Engineer: The target is the CRISPR system Cms protein Csm2 from Pseudomonadota, possibly just one domain of it: MSYSNTNTSSSPVEWTVTLKLDPPLAGDLFSTQAERAARKCRSSKTENKSTQIRRFYDELVLWHEQVKTAPDPKAKFREIEPYLQMLRAKAAYARARKLIDENFRVLVNALLDGIKDPASLENGKLFFEAFLGFRKFLEMNEK

The starting binder is a nanobody, numbered sequentially along its chain: EVQLVESGGGLVQAGGSLRLSCVASGISLKNGILAWYRQPPGNERDWVATIVRDMTFYADSVKGRFTVSRDNAKNTLYLQMNSLEPEDTATYYCWDVRHVIWGQGTLVTVSS

This is the structural model for those sequences.
């Protein structure tokens, strides 16, 4: 087997994250954890631009609203879950095009791993909102 | 312009209580993700408490002693601090995750 050394010289992903979005929630889920994620997923010149990050948030909000307003939220969640999970593929595509970095791809997967029902979907949306707020704060207050 | 103005700090003996207020203008605190942070003298800012919807969360160091609450009609966030300890001495700041700057804060000094 040949190594070719083309892409094997890249640093391995150092950051791992698990988001527990079902109760009981960690006390710092919407504070320290969200801020740490924002620091890992800062914009660069070409990656993690706000428009790219917001596309994932907007889709999460779309699915949350459909589930929240449904007469039977659990049944609706089961119906939309395959489409929600497509965000994994969208993240992989955006990563391959270098529109997002590996840390944000990891975060999207951790978020989706934590979403299992209507309640965790809502908590995932709240986490993403806190994450966006901390990203904006860092952008405005740190270079 | 968004402003968050903290008040209610002061000097208190250990075991005492204080209630801090944070009045917001330029932003509605309804449906926000709101928090209290504190900065002890010579140290970095630490997270204290968060309120989002009907959920409240506390740092381990303040659990059972502090209570965060919100009054949407007054656009005000509160922190009730009971059983105060000298380690609670800090400048306290309120925070909405949409807010990009810290305000002046309110100083709490807990003496033995």
């Amino acid at each position: 087997m040949s190594y070719s050394n083309t892409n094997t010289s890249s640093s391995p992903v150092e950051w791992t994250v698990t988001l527990k979005l079902d109760p009981p929630l960690a006390g710092d889920l919407f504070s320290t954890q969200a801020e740490r994620a924002a620091r890992k997923c800062r914009s660069s010149k070409t990656e993690n631009k706000s428009t790219q990050i917001r596309r994932f948030y907007d889709e999460l909000v779309l699915w949350h609203e459909q589930v929240k307003t449904a007469p039977d939220p659990k049944a609706k969640f089961r119906e939309i879950e395959p489409y929600l999970q497509m965000l994994r593929a969208k993240a992989a595509y955006a990563r391959a095009r270098k529109l997002i970095d590996e840390n944000f791809r990891v975060l999207v997967n951790a978020l989706l791993d934590g979403i299992k029902d209507p309640a965790s979907l809502e908590n995932g949306k709240l986490f993403f909102e806190a994450f966006l707020g901390f990203r904006k704060f860092l952008e405005m207050n740190e270079k | 312009e968004v402003q968050l103005v903290e008040s209610g700090g002061g000097l208190v003996q250990a075991g005492g209580s204080l209630r801090l207020s944070c009045v917001a203008s330029g932003i509605s605190l309804k449906n926000g993700i709101l928090a209290w942070y504190r900065q002890p003298p010579g140290n970095e800012r630490d997270w204290v408490a968060t309120i989002v919807r009907d959920m409240t969360f506390y740092a381990d160091s303040v659990k059972g002693r502090f209570t965060v609450s919100r009054d949407n009609a007054k656009n005000t966030l509160y922190l009730q601090m009971n059983s105060l300890e000298p380690e609670d001495t800090a400048t306290y700041y309120c925070w909405d995750v949409r807010h990009v700057i810290w305000g002046q804060g309110t100083l709490v000094t807990v003496s033995s």

How does it sit?

Analyst: Every structure and binding effect here is computed rather than measured. The binder's Trp47, Met55 and Phe57 lie against a target loop spanning Leu25 to Ser31, and its Val52 bridges the target's Phe30 and Leu126. Binder residues Ile33, Arg53, Trp95, Val100 and Trp102 follow a largely helical stretch of the target, from Glu122 to Asn141.

Engineer: The first trial pairs Met55Arg in CDR2 with Val97Ile in CDR3. Met55 rests on the target's Leu25 and Phe30, while Val97 grazes Glu129, Ala130, Gly133 and Phe134. Tighter or looser binding?

Analyst: Much looser, by prediction, with no reliable binding pose. Neither swap can be blamed individually, and the starting design remains the template, our best so far.

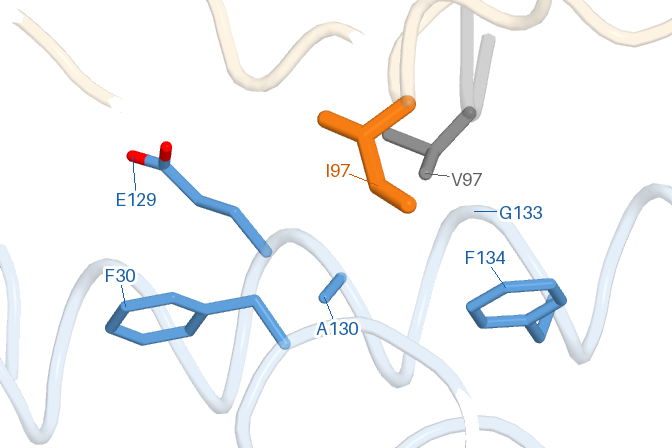
Val97Ile near the target's Ala130 and Phe134, with the old side chain gray, the new one orange and target residues blue. Each close-up shows one of several predicted models, with close polar atoms joined by dashes; the discussion ignores those that don't recur across predictions.

Engineer: Ile33 in CDR1 contacts the target's Glu129 and Ala130. Arg53 in CDR2 lies on Leu126 and forms a salt bridge with Glu122. Do Ile33Val and Arg53Phe improve complementarity?

Analyst: No, predicted binding worsens sharply, and the placement becomes uncertain. A shorter residue at 33 or a bulky ring at 53 could be responsible.

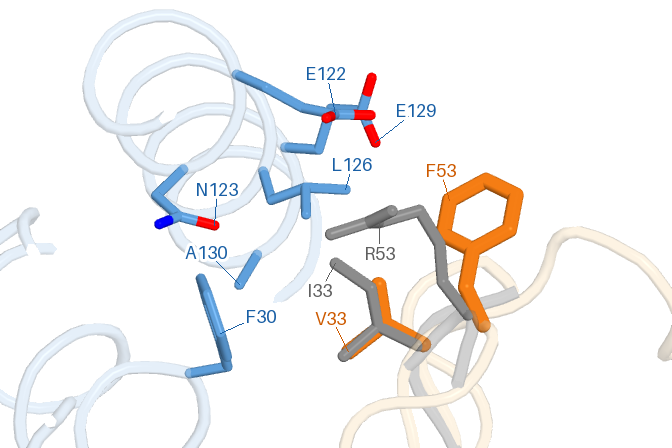
Ile33Val and Arg53Phe laid onto the earlier pose, near the target's Glu122, Leu126 and Ala130.

Engineer: Leu34 in CDR1 has no steady contact with the target. Is the Leu34His variant a stronger or weaker binder?

Analyst: Far weaker in the prediction, without a convincing pose. The contacts don't explain why.

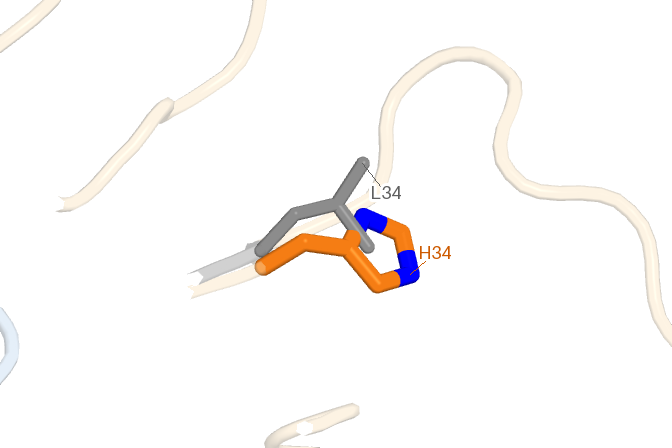
Leu34His laid onto the earlier pose, with no target residue close enough to draw.

Engineer: What would you expect from Thr50Ser with Arg53Ser? In CDR2, Thr50 brushes the target's Ser31, and Arg53 still pairs with Glu122.

Analyst: Expect stronger binding, so this becomes the template. Ser50 still brushes Ser31, Ser53 only skims Leu126, and the binder's Trp95 gains contact with Phe134. The salt bridge is evidently dispensable. Smaller side chains may let the binder settle differently, though neither swap earns separate credit.

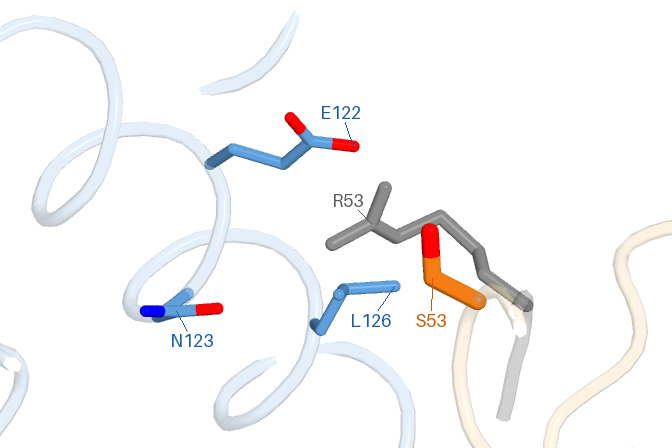
Arg53Ser beside the target's Glu122, Asn123 and Leu126.

Engineer: In this template, Ile33 leans on the target's Leu126. Tighter or looser after Ile33Met?

Analyst: Much tighter, as modelled, and the swap is kept. Met33 reaches both Leu126 and Ala130. Its long, flexible side chain probably follows the helix surface better than branched isoleucine.

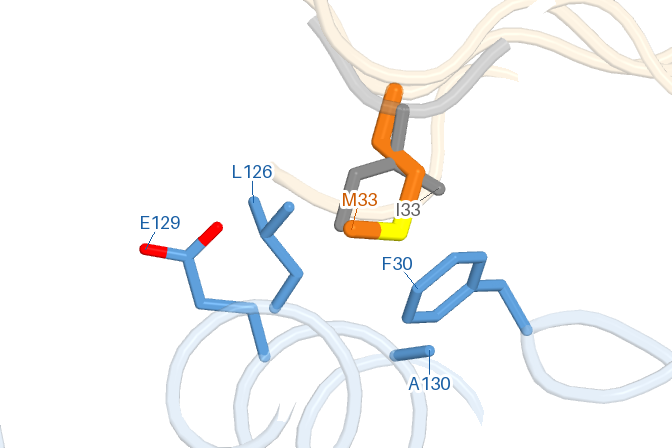
Ile33Met near the target's Leu126, Glu129 and Ala130.

Engineer: Val97 now sits against the target's Ala130. Does Val97Ile alone improve the fit?

Analyst: Yes, predicted binding improves, and Ile97 joins the template. It keeps Ala130 and adds Phe134, so the extra carbon likely fills hydrophobic space. A swap from an unsuccessful pair can still help in another setting.

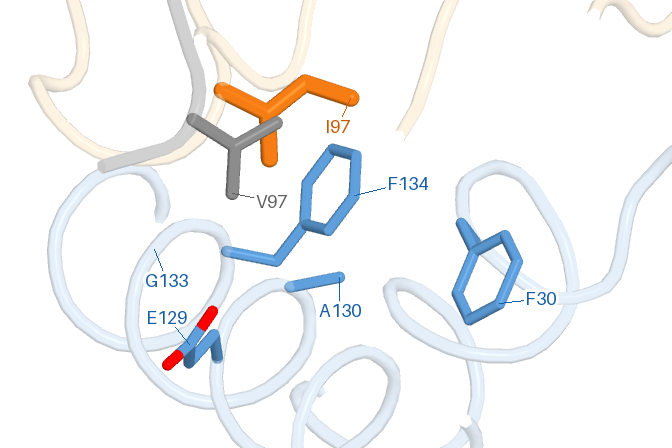
Val97Ile beside the target's Ala130, Gly133 and Phe134.

Engineer: Next is Leu34His with Met55Arg. Leu34 has no lasting target contact, and Met55 touches the target's Leu25. Stronger or weaker?

Analyst: Neither, it is predicted to be about on par, so the template stays. His34 remains off the interface, while Arg55 trades Leu25 for a hydrogen bond to Asn123. That may be an even exchange, or the two swaps may offset each other.

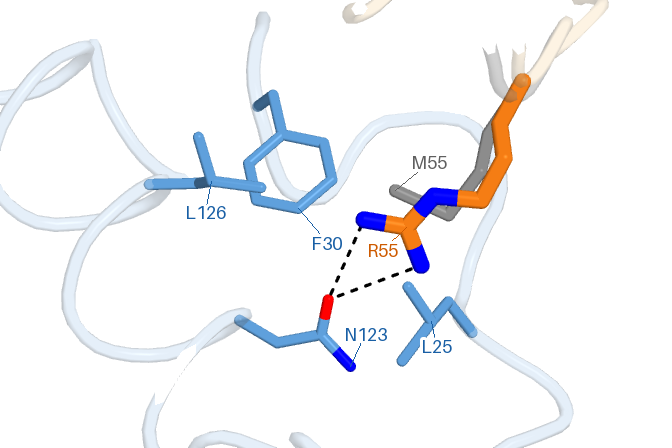
Met55Arg among the target's Leu25, Phe30, Asn123 and Leu126.

Engineer: Phe57 in CDR2 covers the target's Leu25, Gly27 and Phe30. What would you expect from Phe57Val?

Analyst: Expect far weaker binding, with no dependable pose. Glycine leaves the loop's backbone open to a flat ring, and valine is probably too small to cover that patch.

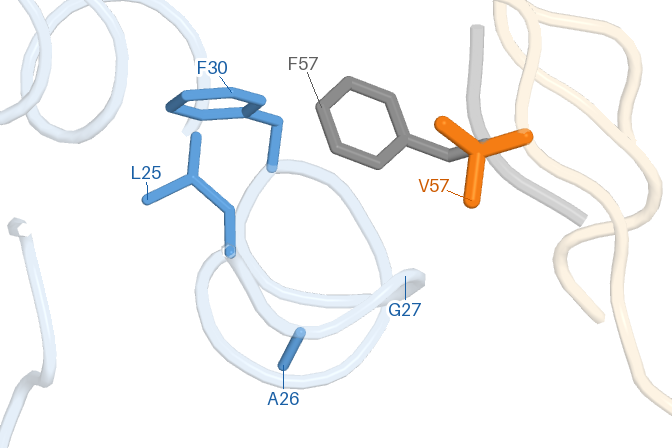
Phe57Val opposite the target's Leu25, Gly27 and Phe30.

Engineer: Val52 in CDR2 nestles against the target's Phe30 and Leu126. Tighter or looser with Val52Tyr?

Analyst: Much looser, according to the prediction, and no clear pose emerges. The space between loop and helix seems too narrow for tyrosine.

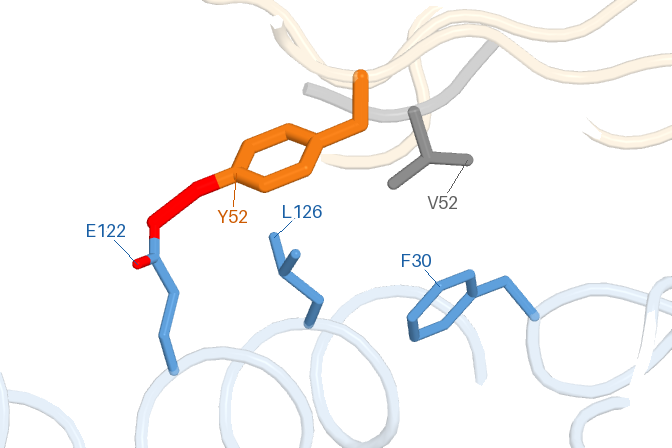
Val52Tyr near the target's Phe30, Glu122 and Leu126.

Engineer: Ser53 only skims the target's Glu122 and Leu126. Does Ser53Asn improve complementarity?

Analyst: No, predicted binding is essentially unchanged, and serine stays. Asn53 makes the same faint contacts, suggesting this edge accepts either small polar residue.

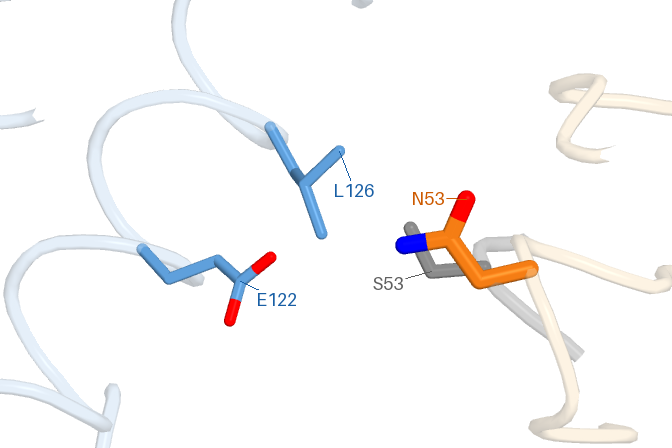
Ser53Asn beside the target's Glu122 and Leu126.

Engineer: Met33 lies across the target's Leu126 and Ala130. Is Met33Phe stronger or weaker than the template?

Analyst: Far weaker, as computed, and the binder can't be placed with confidence. Both residues are hydrophobic, so shape is the likely cause: a rigid ring cannot bend along the helix as methionine can.

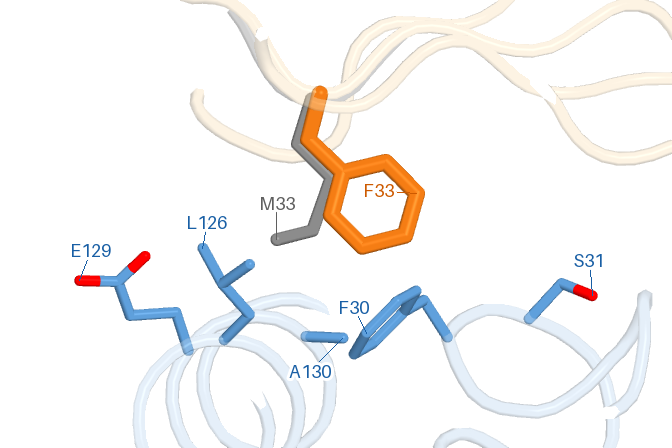
Met33Phe near the target's Phe30, Leu126 and Ala130.

Engineer: In CDR3, Ile97 contacts the target's Ala130 and Phe134, and Val100 contacts Gly133, Lys136 and Phe137. What about Ile97Val with Val100Ser?

Analyst: Expect weaker binding. Val97 reaches the same two residues. Ser100 keeps Lys136 and hydrogen-bonds to the backbone of Phe137, but no longer packs against Gly133 or Phe137. Both swaps remove hydrophobic bulk, which the new bond apparently cannot replace.

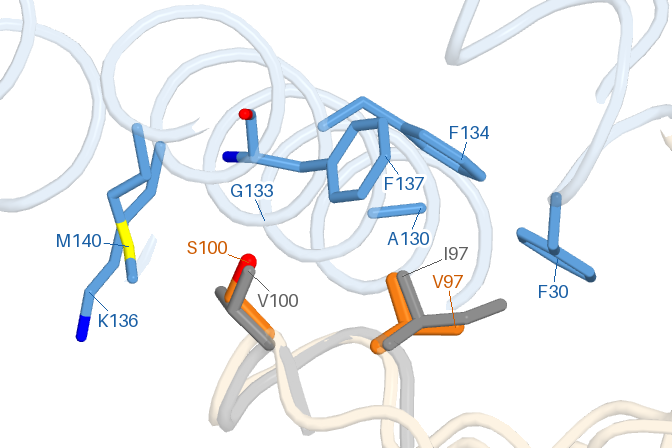
Ile97Val and Val100Ser along the target's Ala130, Phe134, Lys136 and Phe137.

Engineer: With Ile97 still on the target's Ala130 and Phe134, is binding tighter or looser after Ile97Glu?

Analyst: Far looser in the model, with no trustworthy pose. Burying a negative charge against those nonpolar residues is probably costly.

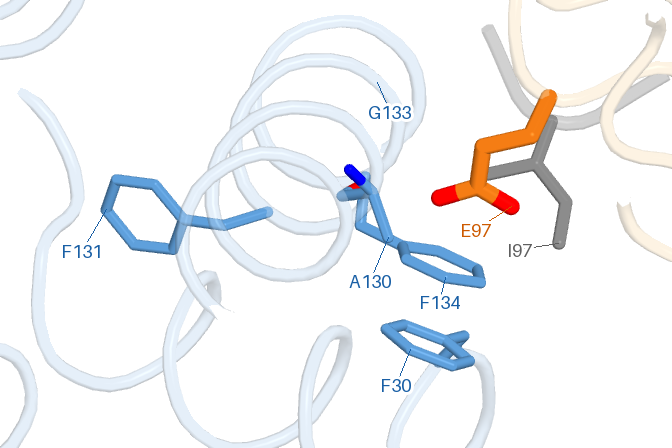
Ile97Glu laid onto the earlier pose, near the target's Ala130, Phe131 and Phe134.

Engineer: Does Phe57Tyr improve the fit where Phe57 meets the target's Leu25, Gly27 and Phe30?

Analyst: No, predicted binding worsens greatly, and the pose is unresolved. The ring survives, so the added hydroxyl presumably lacks room or a hydrogen-bond partner.

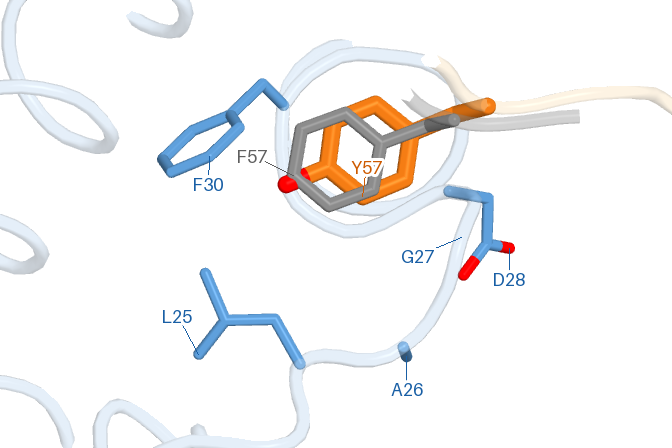
Phe57Tyr against the target's Leu25, Gly27, Asp28 and Phe30.

Engineer: Now Met55Arg comes with Trp95Gly in CDR3. Met55 touches the target's Leu25, and Trp95 rests on Phe137. Stronger or weaker?

Analyst: Stronger, by prediction, and both swaps enter the template. Arg55 again hydrogen-bonds to Asn123, while Gly95 has no steady target contact. Arg55 appeared in pairs that brought no gain, so removing the bulky tryptophan may matter, but neither swap is tested alone.

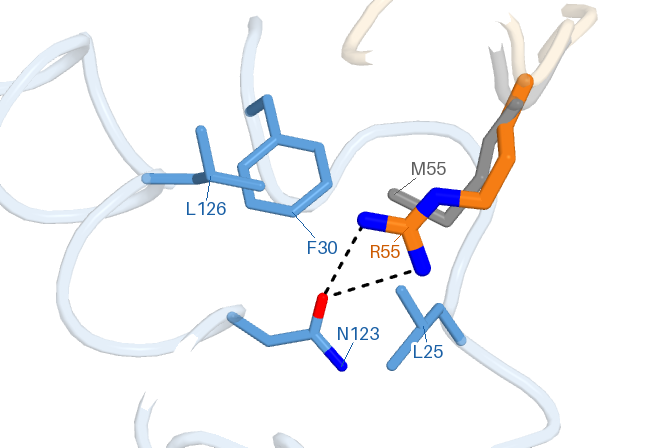
Met55Arg near the target's Leu25, Phe30 and Asn123.

Engineer: Phe57 still covers the target's Leu25, Gly27 and Phe30. What would you expect from Phe57Val on this template?

Analyst: Expect much weaker binding again, with no settled pose. The changes elsewhere apparently don't make up for losing the ring.

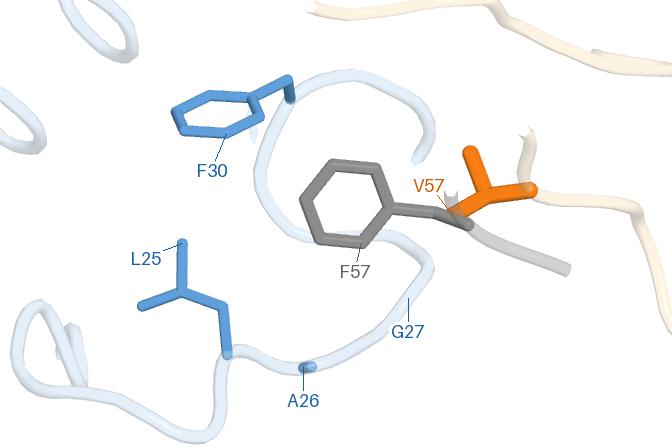
Phe57Val facing the target's Leu25, Ala26, Gly27 and Phe30.

Engineer: Which design comes out best overall?

Analyst: The one carrying Ile33Met, Thr50Ser, Arg53Ser, Met55Arg, Trp95Gly and Val97Ile. It is predicted to bind far better than the start, with a confidently modelled interface: EVQLVESGGGLVQAGGSLRLSCVASGISLKNGMLAWYRQPPGNERDWVASIVSDRTFYADSVKGRFTVSRDNAKNTLYLQMNSLEPEDTATYYCGDIRHVIWGQGTLVTVSS

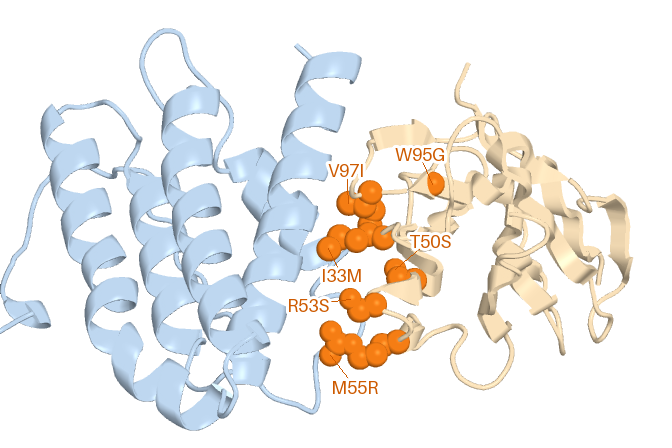
The final complex, with the target pale blue, the binder pale orange and side chains that differ from the start as orange spheres.

Engineer: So what does this target want from a binder?

Analyst: The predictions favor closely fitted hydrophobic residues. On the target's loop, that means binder Phe57 over Leu25, Gly27 and Phe30, with framework Trp47 alongside and compact Val52 between Phe30 and Leu126. Along the helix, it means flexible Met33 on Leu126, Glu129 and Ala130, Ile97 on Ala130 and Phe134, and Val100 and Trp102 on Phe137.

Small polar residues suffice at binder position 53. The final model also has Arg55 hydrogen-bonded to the target's Asn123 and salt bridges from Arg45 to Glu35 and Arg98 to Glu129, though their individual worth is untested. The predictions argue against phenylalanine at 33, tyrosine at 52, valine or tyrosine at 57, glutamate at 97, and trimming 97 and 100 together.